# Side-chain substitutions in a minibinder for a bacterial CYTH domain-containing protein

The target is a bacterial CYTH domain-containing protein.

Target sequence: MKIIPRYEFRAWGDDLDLAQARLLELGTGLERRQTGEVYIVSRAEETNVKIRAGILDIKRLLDRRNRLERWKPVFKVAFPVESQVLSTSVFPLLDVEAPPPAAGLLSEEEFVAVADRLEGMMAVPVQKARSLVSIGDCRGEAGIVTVDGGRYPTVAVESADPSAVEETIALLGIGGHPNESYPALLRRLRWA

Starting binder sequence: DDEDLIVYVPATDNFFERLKEMFDDDDDDYTISISDIDIDPDSVDGDGSYTVLPLGDNLVIIFR

The predicted pose of the binder on its target:
């Protein structure tokens, strides 16, 4: 088995219509996806926690190379989950001190409710409508993300080769945007 | 420093199918070929690239 983390760049903004059109024109293997996901967000800026399809997934920032970020998976568990697993393996990565949840198995819904009421943590539902392509030596994404009724256009590029990512950033004309992960966006929207 | 990946997989008859589903995510920043995952659910020590620990209704797999 070989895990190869990829360098990622993600732009957000209402000025991405041209970049999205170029991605779809130049990309191949177009797949369209619509998903509902929940991000568990704290002030731990190097930790990315989300729930999708009943799976809690944690990534940590492995490194930065110039403006690019490389994230590594560190934890996966399917709901229902034992409360002790949450208190020993999830809350510490979020830099949150909390008493253990009630003993026993928690459903996704129960965990989301706990996460949303604890101080220093929030549960943020997102709806993603994405078009995914291969472009150059990268995976490319054009999408609209809905958070609390607001709509947030995005373009993202990722590859194991950081030079390929930089070339594609230039090709799409998104190099003037800051690189902003999903958790970074959500912190900005909720805790700015 | 490289951190381990820890995965909790239900210890059921369809263990490999469940494991594959947990890694079938187009938002993931990595790729795992299922043919490269040769995990003996009855082994506690693996082959040095992973460890399998029974825990309740799950197997805990630690990828080194």
């Amino acid at each position: 088995m070989k895990i190869i983390p990829r360098y990622e760049f993600r732009a957000w903004g209402d000025d991405l219509d041209l970049a999205q059109a170029r991605l779809l024109e130049l990309g191949t293997g177009l797949e369209r996806r619509q998903t509902g996901e929940v991000y568990i967000v704290s002030r731990a800026e190097e930790t990315n926690v989300k729930i999708r399809a009943g799976i809690l997934d944690i990534k940590r920032l492995l490194d930065r190379r110039n403006r690019l970020e490389r994230w590594k998976p560190v934890f996966k568990v399917a709901f229902p989950v034992e409360s002790q697993v949450l208190s020993t393996s999830v809350f510490p990565l979020l830099d949150v001190e909390a008493p253990p949840p009630a003993a026993g198995l928690l459903s996704e819904e129960e965990f989301v409710a706990v996460a949303d009421r604890l101080e220093g943590m929030m549960a943020v539902p997102v709806q993603k409508a994405r078009s995914l392509v291969s472009i150059g030596d990268c995976r490319g994404e054009a999408g609209i993300v809905t958070v609390d009724g607001g709509r947030y256009p995005t373009v993202a590029v990722e590859s194991a080769d950081p030079s390929a990512v930089e070339e594609t950033i230039a090709l799409l004309g998104i190099g003037g945007h800051p690189n902003e992960s999903y958790p970074a966006l959500l912190r900005r929207l909720r805790w700015a | 420093d490289d951190e381990d990946l820890i995965v909790y997989v239900p210890a059921t008859d369809n263990f490999f199918e469940r494991l594959k589903e947990m890694f079938d995510d187009d938002d993931d920043d990595y790729t795992i070929s299922i043919s490269d995952i040769d995990i003996d659910p009855d082994s506690v020590d693996g082959d040095g690239s992973y460890t399998v620990l029974p825990l309740g209704d799950n197997l805990v797999i630690i990828f080194r």

All structures and binding effects described here come from computation, not from measurement.

## Asp4→Trp + Asp26→Val + Asp36→Tyr

What happens when three binder loop aspartates become hydrophobic? Asp26 forms salt bridges with target Arg33 and Arg130, Asp4 grazes target Val74, and Asp36 has no steady partner.

The variant is predicted to bind worse than the starting design, which remains the current lead. Val26 rests against target Arg33 and Leu132, while the new aromatic rings find little to touch. The lost salt bridges are a plausible cost.

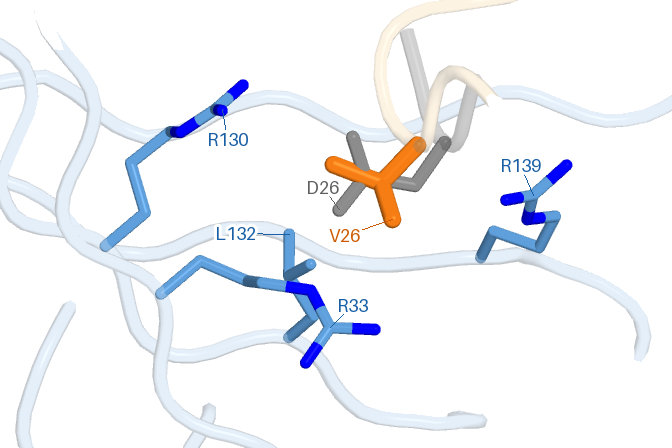
Asp26→Val near target Arg33, Arg130, Leu132 and Arg139, with the old side chain gray, the new one orange and target residues blue. Only one of the repeated predictions is pictured each time, with dashes for its possible hydrogen bonds; the text goes by what most predictions agree on, which may be fewer bonds.

## Leu5→Met + Phe23→Gln + Thr31→Glu

How do more flexible side chains fare? Binder Leu5, in the first strand, lies against target Pro73, Val74 and Phe75. Helical Phe23 leans on target Lys76, and Thr31, in the second strand, skims target Lys2, Ile3 and Arg6.

Predicted affinity is far lower. The binder shifts, Met5 leaves target Phe75, and Gln23 trades the Lys76 contact for a backbone hydrogen bond to target Arg52. Glu31 pairs its backbone with target Lys2, but that may not repay the disturbed hydrophobic packing.

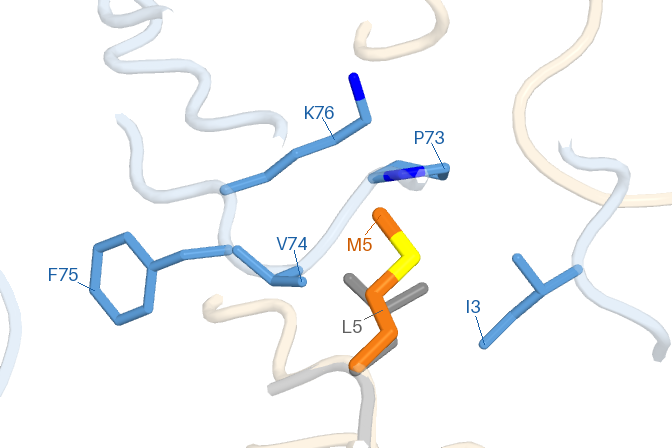
Leu5→Met beside target Ile3, Pro73, Val74, Phe75 and Lys76.

## Val7→Asp + Asp26→Gln + Asp29→Val

Can negative charge move from the binder's acidic loop to its first strand? Val7 touches target Lys76, and Asp26 pairs with target Arg33 and Arg130. Asp29 makes a salt bridge to target Lys59 and a backbone bond to Arg6, though it sits near the target's Glu8 and Glu158.

The calculation strongly disfavors this variant and finds no reliable placement for it. Removing salt bridges could be responsible, as could aspartate's poor fit to a strand.

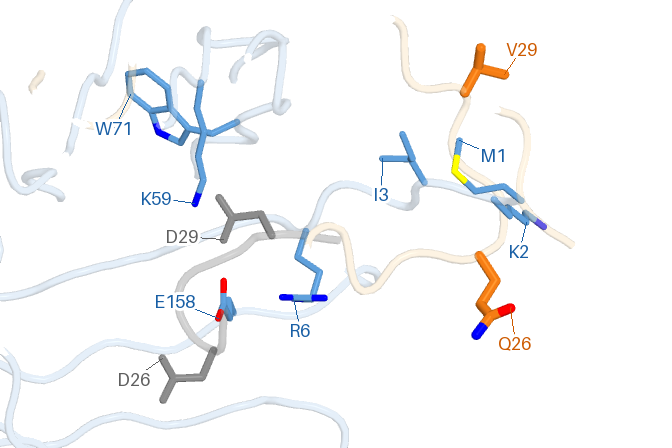
Asp29→Val and Asp26→Gln, with the variant laid onto the earlier pose, near target Ile3, Arg6, Lys59, Trp71 and Glu158.

## Asp4→Glu + Leu5→Met + Phe23→Tyr

What about three conservative substitutions? Binder Asp4 brushes target Val74, Leu5 covers target Pro73 to Phe75, and Phe23 meets target Lys76.

This is a much poorer predicted binder, with no dependable pose and so no contacts to explain it. Met5 has now appeared in two large losses, which casts suspicion on it without isolating it.

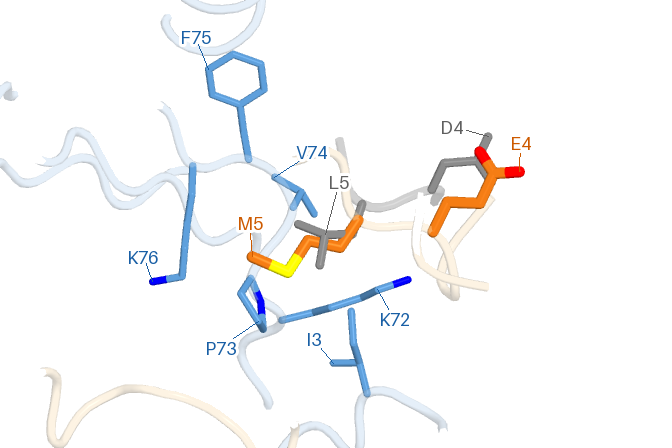
Leu5→Met and Asp4→Glu near target Ile3 and Lys72 through Lys76.

## Glu3→Gln + Leu5→Phe + Glu21→Thr

How does an aromatic ring at position 5 do alongside two neutralized glutamates? Binder Leu5 sits on target Pro73 to Phe75, loop residue Glu3 forms a salt bridge with target Arg60, and helical Glu21 just reaches target Ile55.

Predicted affinity is lower. Phe5 keeps leucine's partners and adds target Ile3 and Lys76, so wider contact does not guarantee improvement. Gln3 holds Arg60 by only a hydrogen bond, and the missing charge may matter.

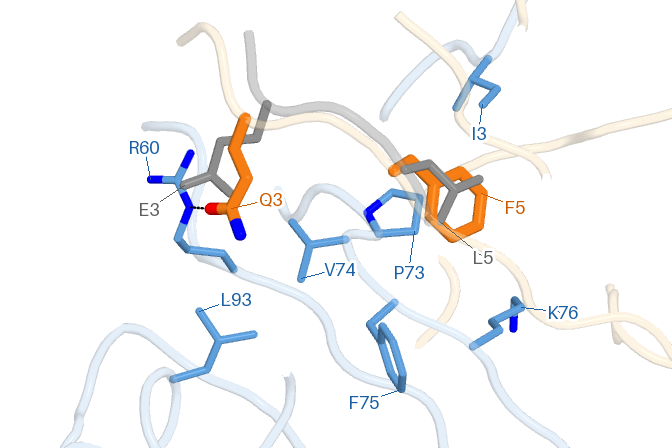
Leu5→Phe and Glu3→Gln near target Ile3, Arg60, Pro73 through Lys76, and Leu93.

## Asp2→Phe + Leu5→Asp + Asp28→Arg

What does rearranging charged and hydrophobic groups do? Binder Asp2 lightly meets target Lys72, Leu5 occupies the Pro73 to Phe75 patch, and Asp28 makes a backbone hydrogen bond to target Arg6.

The variant is predicted to bind far worse, and its position on the target is uncertain. Asp5 would put a charge on a nonpolar surface, while Arg28 would approach a region already rich in positive charge.

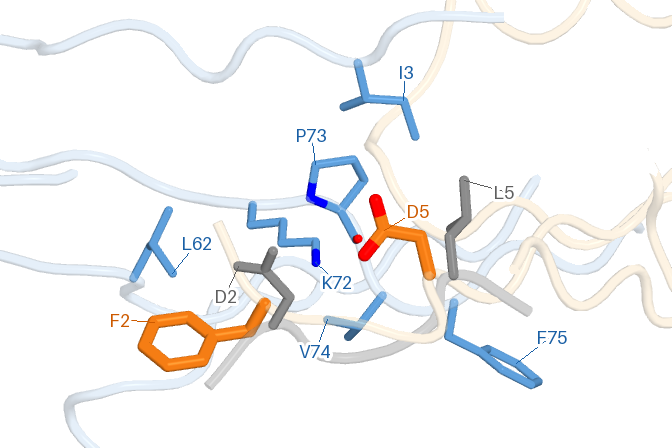
Leu5→Asp and Asp2→Phe, with the variant laid onto the earlier pose, near target Ile3, Leu62 and Lys72 through Phe75.

## Tyr8→Val + Met22→Leu

What do branched aliphatic side chains bring here? Binder Tyr8, in the first strand, contacts target Phe75, Val77 and Val85 and pairs its backbone with Lys76. Helical Met22 lies against target Ile55, Lys76 and Val77.

The calculation favors the pair, and this design becomes the current lead. Val8 keeps all of tyrosine's contacts, and Leu22 touches target Ile55, Lys76 and Ala78. Binder Asp25 and Asp27 also gain salt bridges to target Arg33 and Arg52, respectively. Valine suits strands and leucine suits helices, so either substitution might steady the interface.

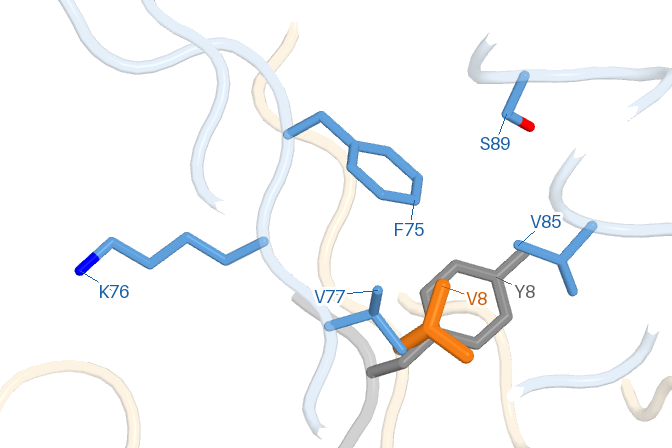
Tyr8→Val among target Phe75, Lys76, Val77, Val85 and Ser89.

## Leu5→Arg + Leu22→Met + Thr31→Phe

How does the current lead respond to a new charge, a restored methionine and a ring? Binder Leu5 touches target Met1 and Pro73 to Phe75, and Leu22 touches target Ile55, Lys76 and Ala78. Thr31 hydrogen-bonds to target Arg6 and pairs its backbone with Ile4.

Predicted affinity falls sharply, and no trustworthy complex emerges. Arg5 would again place charge on the hydrophobic patch, and Phe31 has no hydroxyl to offer Arg6.

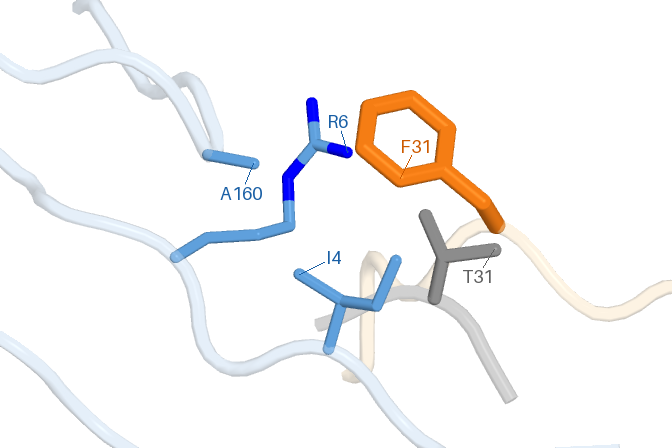
Thr31→Phe near target Ile4, Arg6 and Ala160.

## Val7→Ile + Asp27→Asn + Asp28→Asn

Is it shape or charge that counts in the acidic loop? Binder Asp27 forms salt bridges with target Arg33, Arg52 and Arg130, and Asp28 forms one with target Lys76 while lying near Asp57. Val7 only grazes Lys76.

The variant is a far poorer predicted binder, with no well-defined pose. Asparagine keeps roughly aspartate's shape without its charge, which points to electrostatics, although Ile7 may contribute.

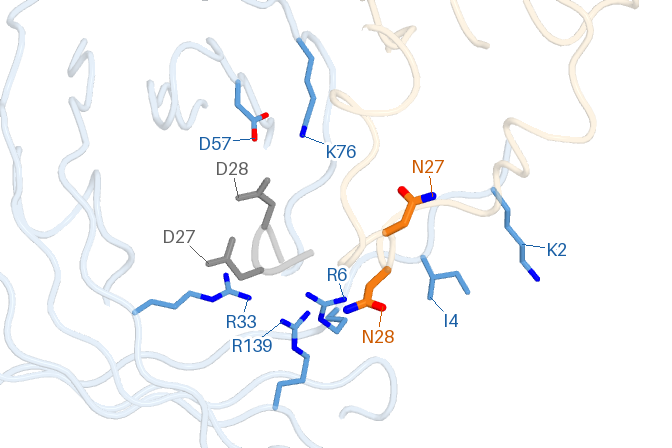
Asp28→Asn and Asp27→Asn, with the variant laid onto the earlier pose, near target Arg6, Arg33, Asp57, Lys76 and Arg139.

## Glu3→Lys + Ile6→Tyr + Phe63→Val

What follows from one charge reversal and two changes of size? Binder Glu3 pairs with target Arg60. Ile6 makes backbone bonds with target Val74 and Lys76 and rests on Phe75, while Phe63, in the last strand, touches target Met1.

This combination is predicted to bind much worse. Tyr6 and Val63 keep their partners, but Lys3 now faces the like charge of Arg60, and binder Val8 loses target Val85. Repulsion is a likely factor, and the bulky tyrosine may also unsettle the strand.

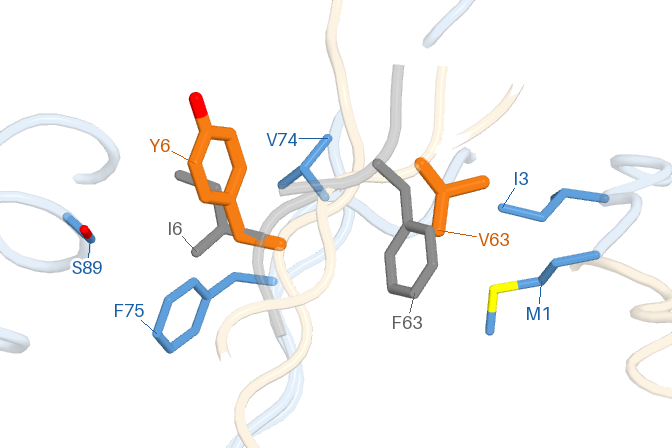
Ile6→Tyr and Phe63→Val near target Met1, Ile3, Val74, Phe75 and Ser89.

## Ile6→Val + Ile34→Val + Ser35→Glu

What if two isoleucines are trimmed and an acid is added? Binder Ile6 pairs with the target strand at Val74 and Lys76 and touches Phe75. In a binder loop, Ile34 contacts target Met1, and Ser35 has no lasting partner.

The result is disfavored by the calculation. Val6 preserves its contacts and Glu35 finds none, but Val34 hardly reaches Met1, and binder Asp25 loses target Arg33. Looser packing around Met1 may be the cost.

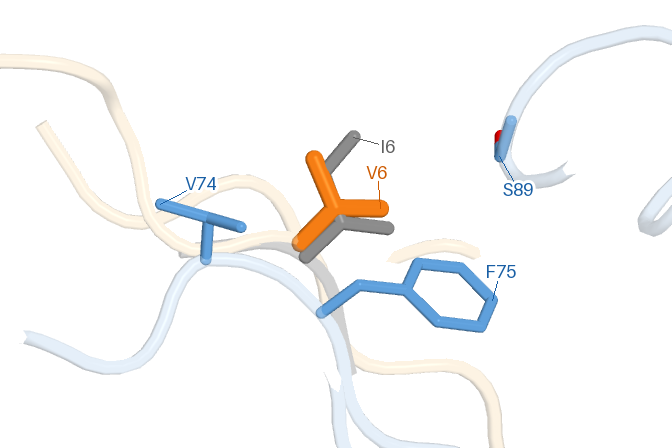
Ile6→Val beside target Val74, Phe75 and Ser89.

## Val7→Gln + Val8→Asp + Glu21→Tyr

How does the first strand take to polar residues while the helix gains a ring? Binder Val8 nestles against target Phe75, Val77 and Val85. Val7 and Glu21 make only glancing contact with target Lys76 and Ile55, respectively.

Predicted affinity is far lower, and the model cannot place the binder with confidence. Asp8 would probably bury a charge among nonpolar groups, and losing both valines may weaken the strand itself.

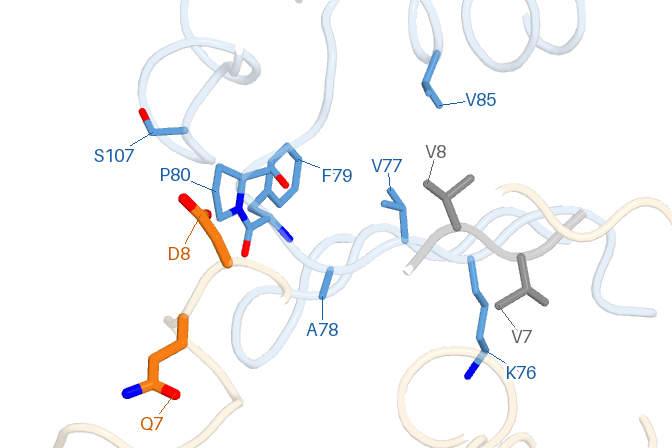
Val8→Asp and Val7→Gln, with the variant laid onto the earlier pose, near target Lys76 through Pro80, Val85 and Ser107.

## Ile6→Val + Asp25→Gln + Thr31→Glu

What happens when one acid is removed, another is added and position 6 shrinks? Binder Asp25 forms salt bridges with target Arg33 and Arg52. Thr31 hydrogen-bonds to target Arg6, and Ile6 lies on target Phe75.

This design is predicted to bind better and takes over as the current lead. Glu31 forms a salt bridge with Arg6 while keeping its backbone pairing with target Ile4. Gln25 makes a backbone bond to Arg52, Val6 keeps its contacts, and binder Asp26 gains salt bridges to target Lys59 and Lys76. Better-placed charge is a reasonable explanation, but Val6 and Glu31 each appeared in an earlier loss, so no single substitution earns the credit.

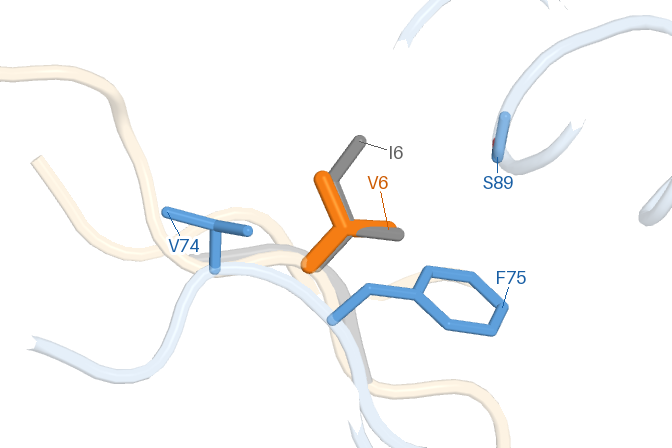
Ile6→Val with target Val74, Phe75 and Ser89.

## Tyr30→Val + Ser49→Arg + Val60→Leu

How does a small side chain at position 30 fare with two changes outside the interface? Binder Tyr30, in the second strand, contacts target Ile3, Lys59 and Pro73. Neither Ser49 nor Val60 steadily touches the target.

The variant is a poorer predicted binder. Val30 meets target Ile3, Ile4, Pro5 and Pro73 but not Lys59, which binder Asp26 also loses. Arg49 finds no partner, and Leu60 only brushes target Ser89. The tyrosine ring may help organize the contacts around Lys59.

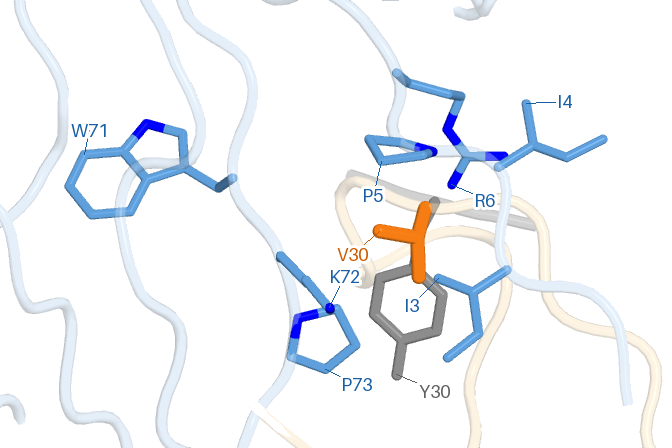
Tyr30→Val among target Ile3 through Arg6 and Trp71 through Pro73.

## Asp2→Gln + Tyr30→Leu

What about leucine at that position, with a neutral residue near the N-terminus? Binder Tyr30 spans target Ile3, Lys59 and Pro73, while Asp2 skims target Leu62 and Lys72.

The calculation heavily disfavors this pair. Gln2 settles against Leu62 and Lys72, but Leu30 retains only Ile3. Binder Asp26 again loses its bridge to Lys59, and Asp29 loses its backbone bond to target Arg6, consistent with the ring supporting the neighboring loop.

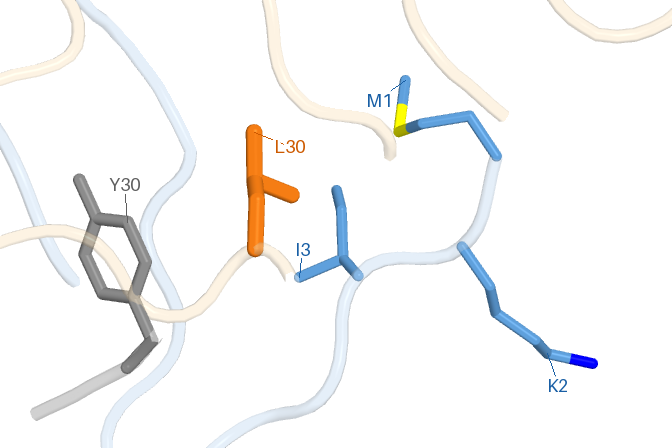
Tyr30→Leu, with the old binder laid onto the new pose, near target Met1, Lys2 and Ile3.

## Leu22→Met + Asp26→Ser + Ser33→Leu

What comes of altering the helix, loop and second strand together? Binder Leu22 touches target Ile55 and Lys76 to Ala78, with a backbone bond to Lys76. Asp26 bridges to target Lys59 and Lys76 despite nearby Asp57, and Ser33 pairs its backbone with target Lys2.

Predicted affinity drops. The binder shifts, Met22 keeps the packing but not the backbone bond, Ser26 offers only a hydrogen bond to Lys76, and Leu33 loses steady contact. Binder Glu3 also loses target Arg60, so the cost is probably spread across several polar contacts.

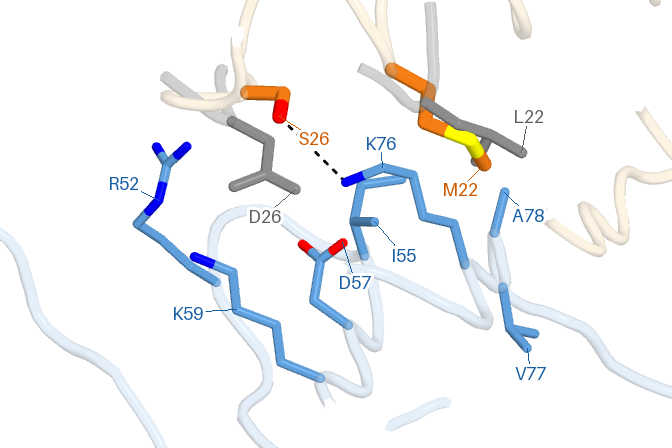
Leu22→Met and Asp26→Ser near target Arg52, Ile55, Asp57, Lys59 and Lys76 through Ala78.

## Asp2→Glu + Asp26→Ser + Asp28→Glu

What if two acids grow longer while a third is removed? Binder Asp26 pairs with target Lys59 and Lys76, Asp28 pairs with target Arg130 near Glu158, and Asp2 grazes target Leu62 and Lys72.

The variant is predicted to bind far worse, so the current lead stands. Glu28 leaves Arg130 to take over both lysines, Ser26 hydrogen-bonds to Lys76, and Glu2 loses steady contact. Binder Leu22 also loses its backbone bond to Lys76. The loop's charges seem not to be interchangeable, though the contacts do not fully explain so large a loss.

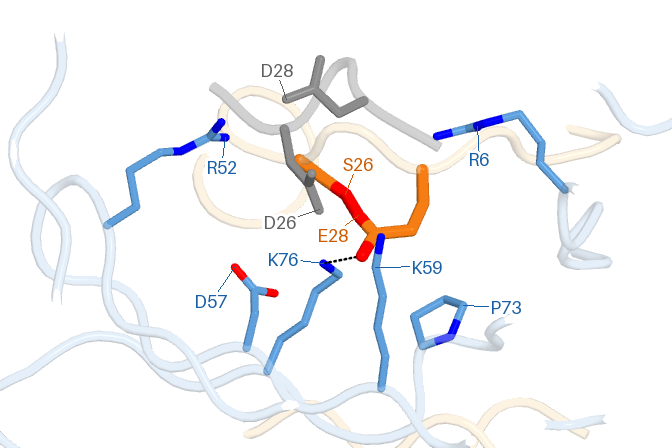
Asp28→Glu and Asp26→Ser, with the old binder laid onto the new pose, near target Arg6, Arg52, Asp57, Lys59, Pro73 and Lys76.

## Ile6→Val + Tyr8→Val + Met22→Leu + Asp25→Gln + Thr31→Glu

The best design carries these five substitutions from the seventh and thirteenth trials. It is predicted to bind far better than the starting design, and its interface is modelled with confidence.

Final binder sequence: DDEDLVVVVPATDNFFERLKELFDQDDDDYEISISDIDIDPDSVDGDGSYTVLPLGDNLVIIFR

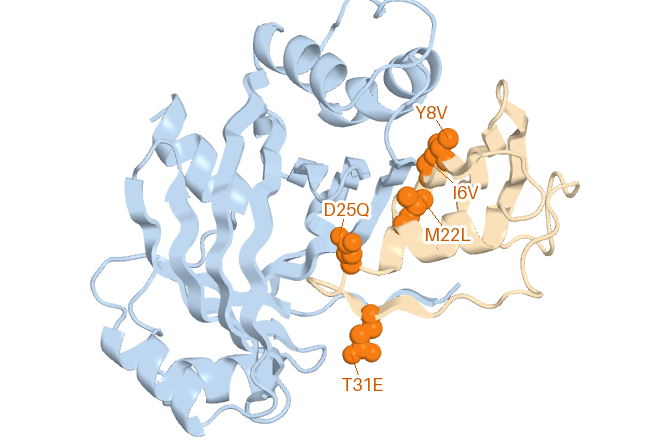
The whole final complex, with the target pale blue, the binder pale orange and side chains that differ from the start as orange spheres.

## What this target wants from a binder

The predictions favor two binder strands that pair backbone to backbone with the target, one along target Val74 to Lys76 and the other along target Lys2 to Arg6. On the binder, they favor compact hydrophobic residues at Leu5, Val6 and Val8 around target Phe75, with helical Leu22 over target Ile55 and Lys76 to Ala78. They also favor the binder's Tyr30 ring across target Ile3, Lys59 and Pro73, and binder Ile32, Ile34 and Phe63 against target Met1.

Around this packing, the calculations favor acids matched to the target's basic residues: binder Glu3 with Arg60, Glu31 with Arg6, and Asp26 to Asp29 with Arg33, Lys59, Lys76, Arg130 and Arg139. Binder position 25 can be neutral.

The predictions disfavor variants that put charge at binder positions 5 or 8, neutralize or reverse Glu3 or Asp26 to Asp29, or replace Leu5, Val7 or Tyr30. Because every trial combines substitutions, these are patterns across variants rather than the effects of single residues.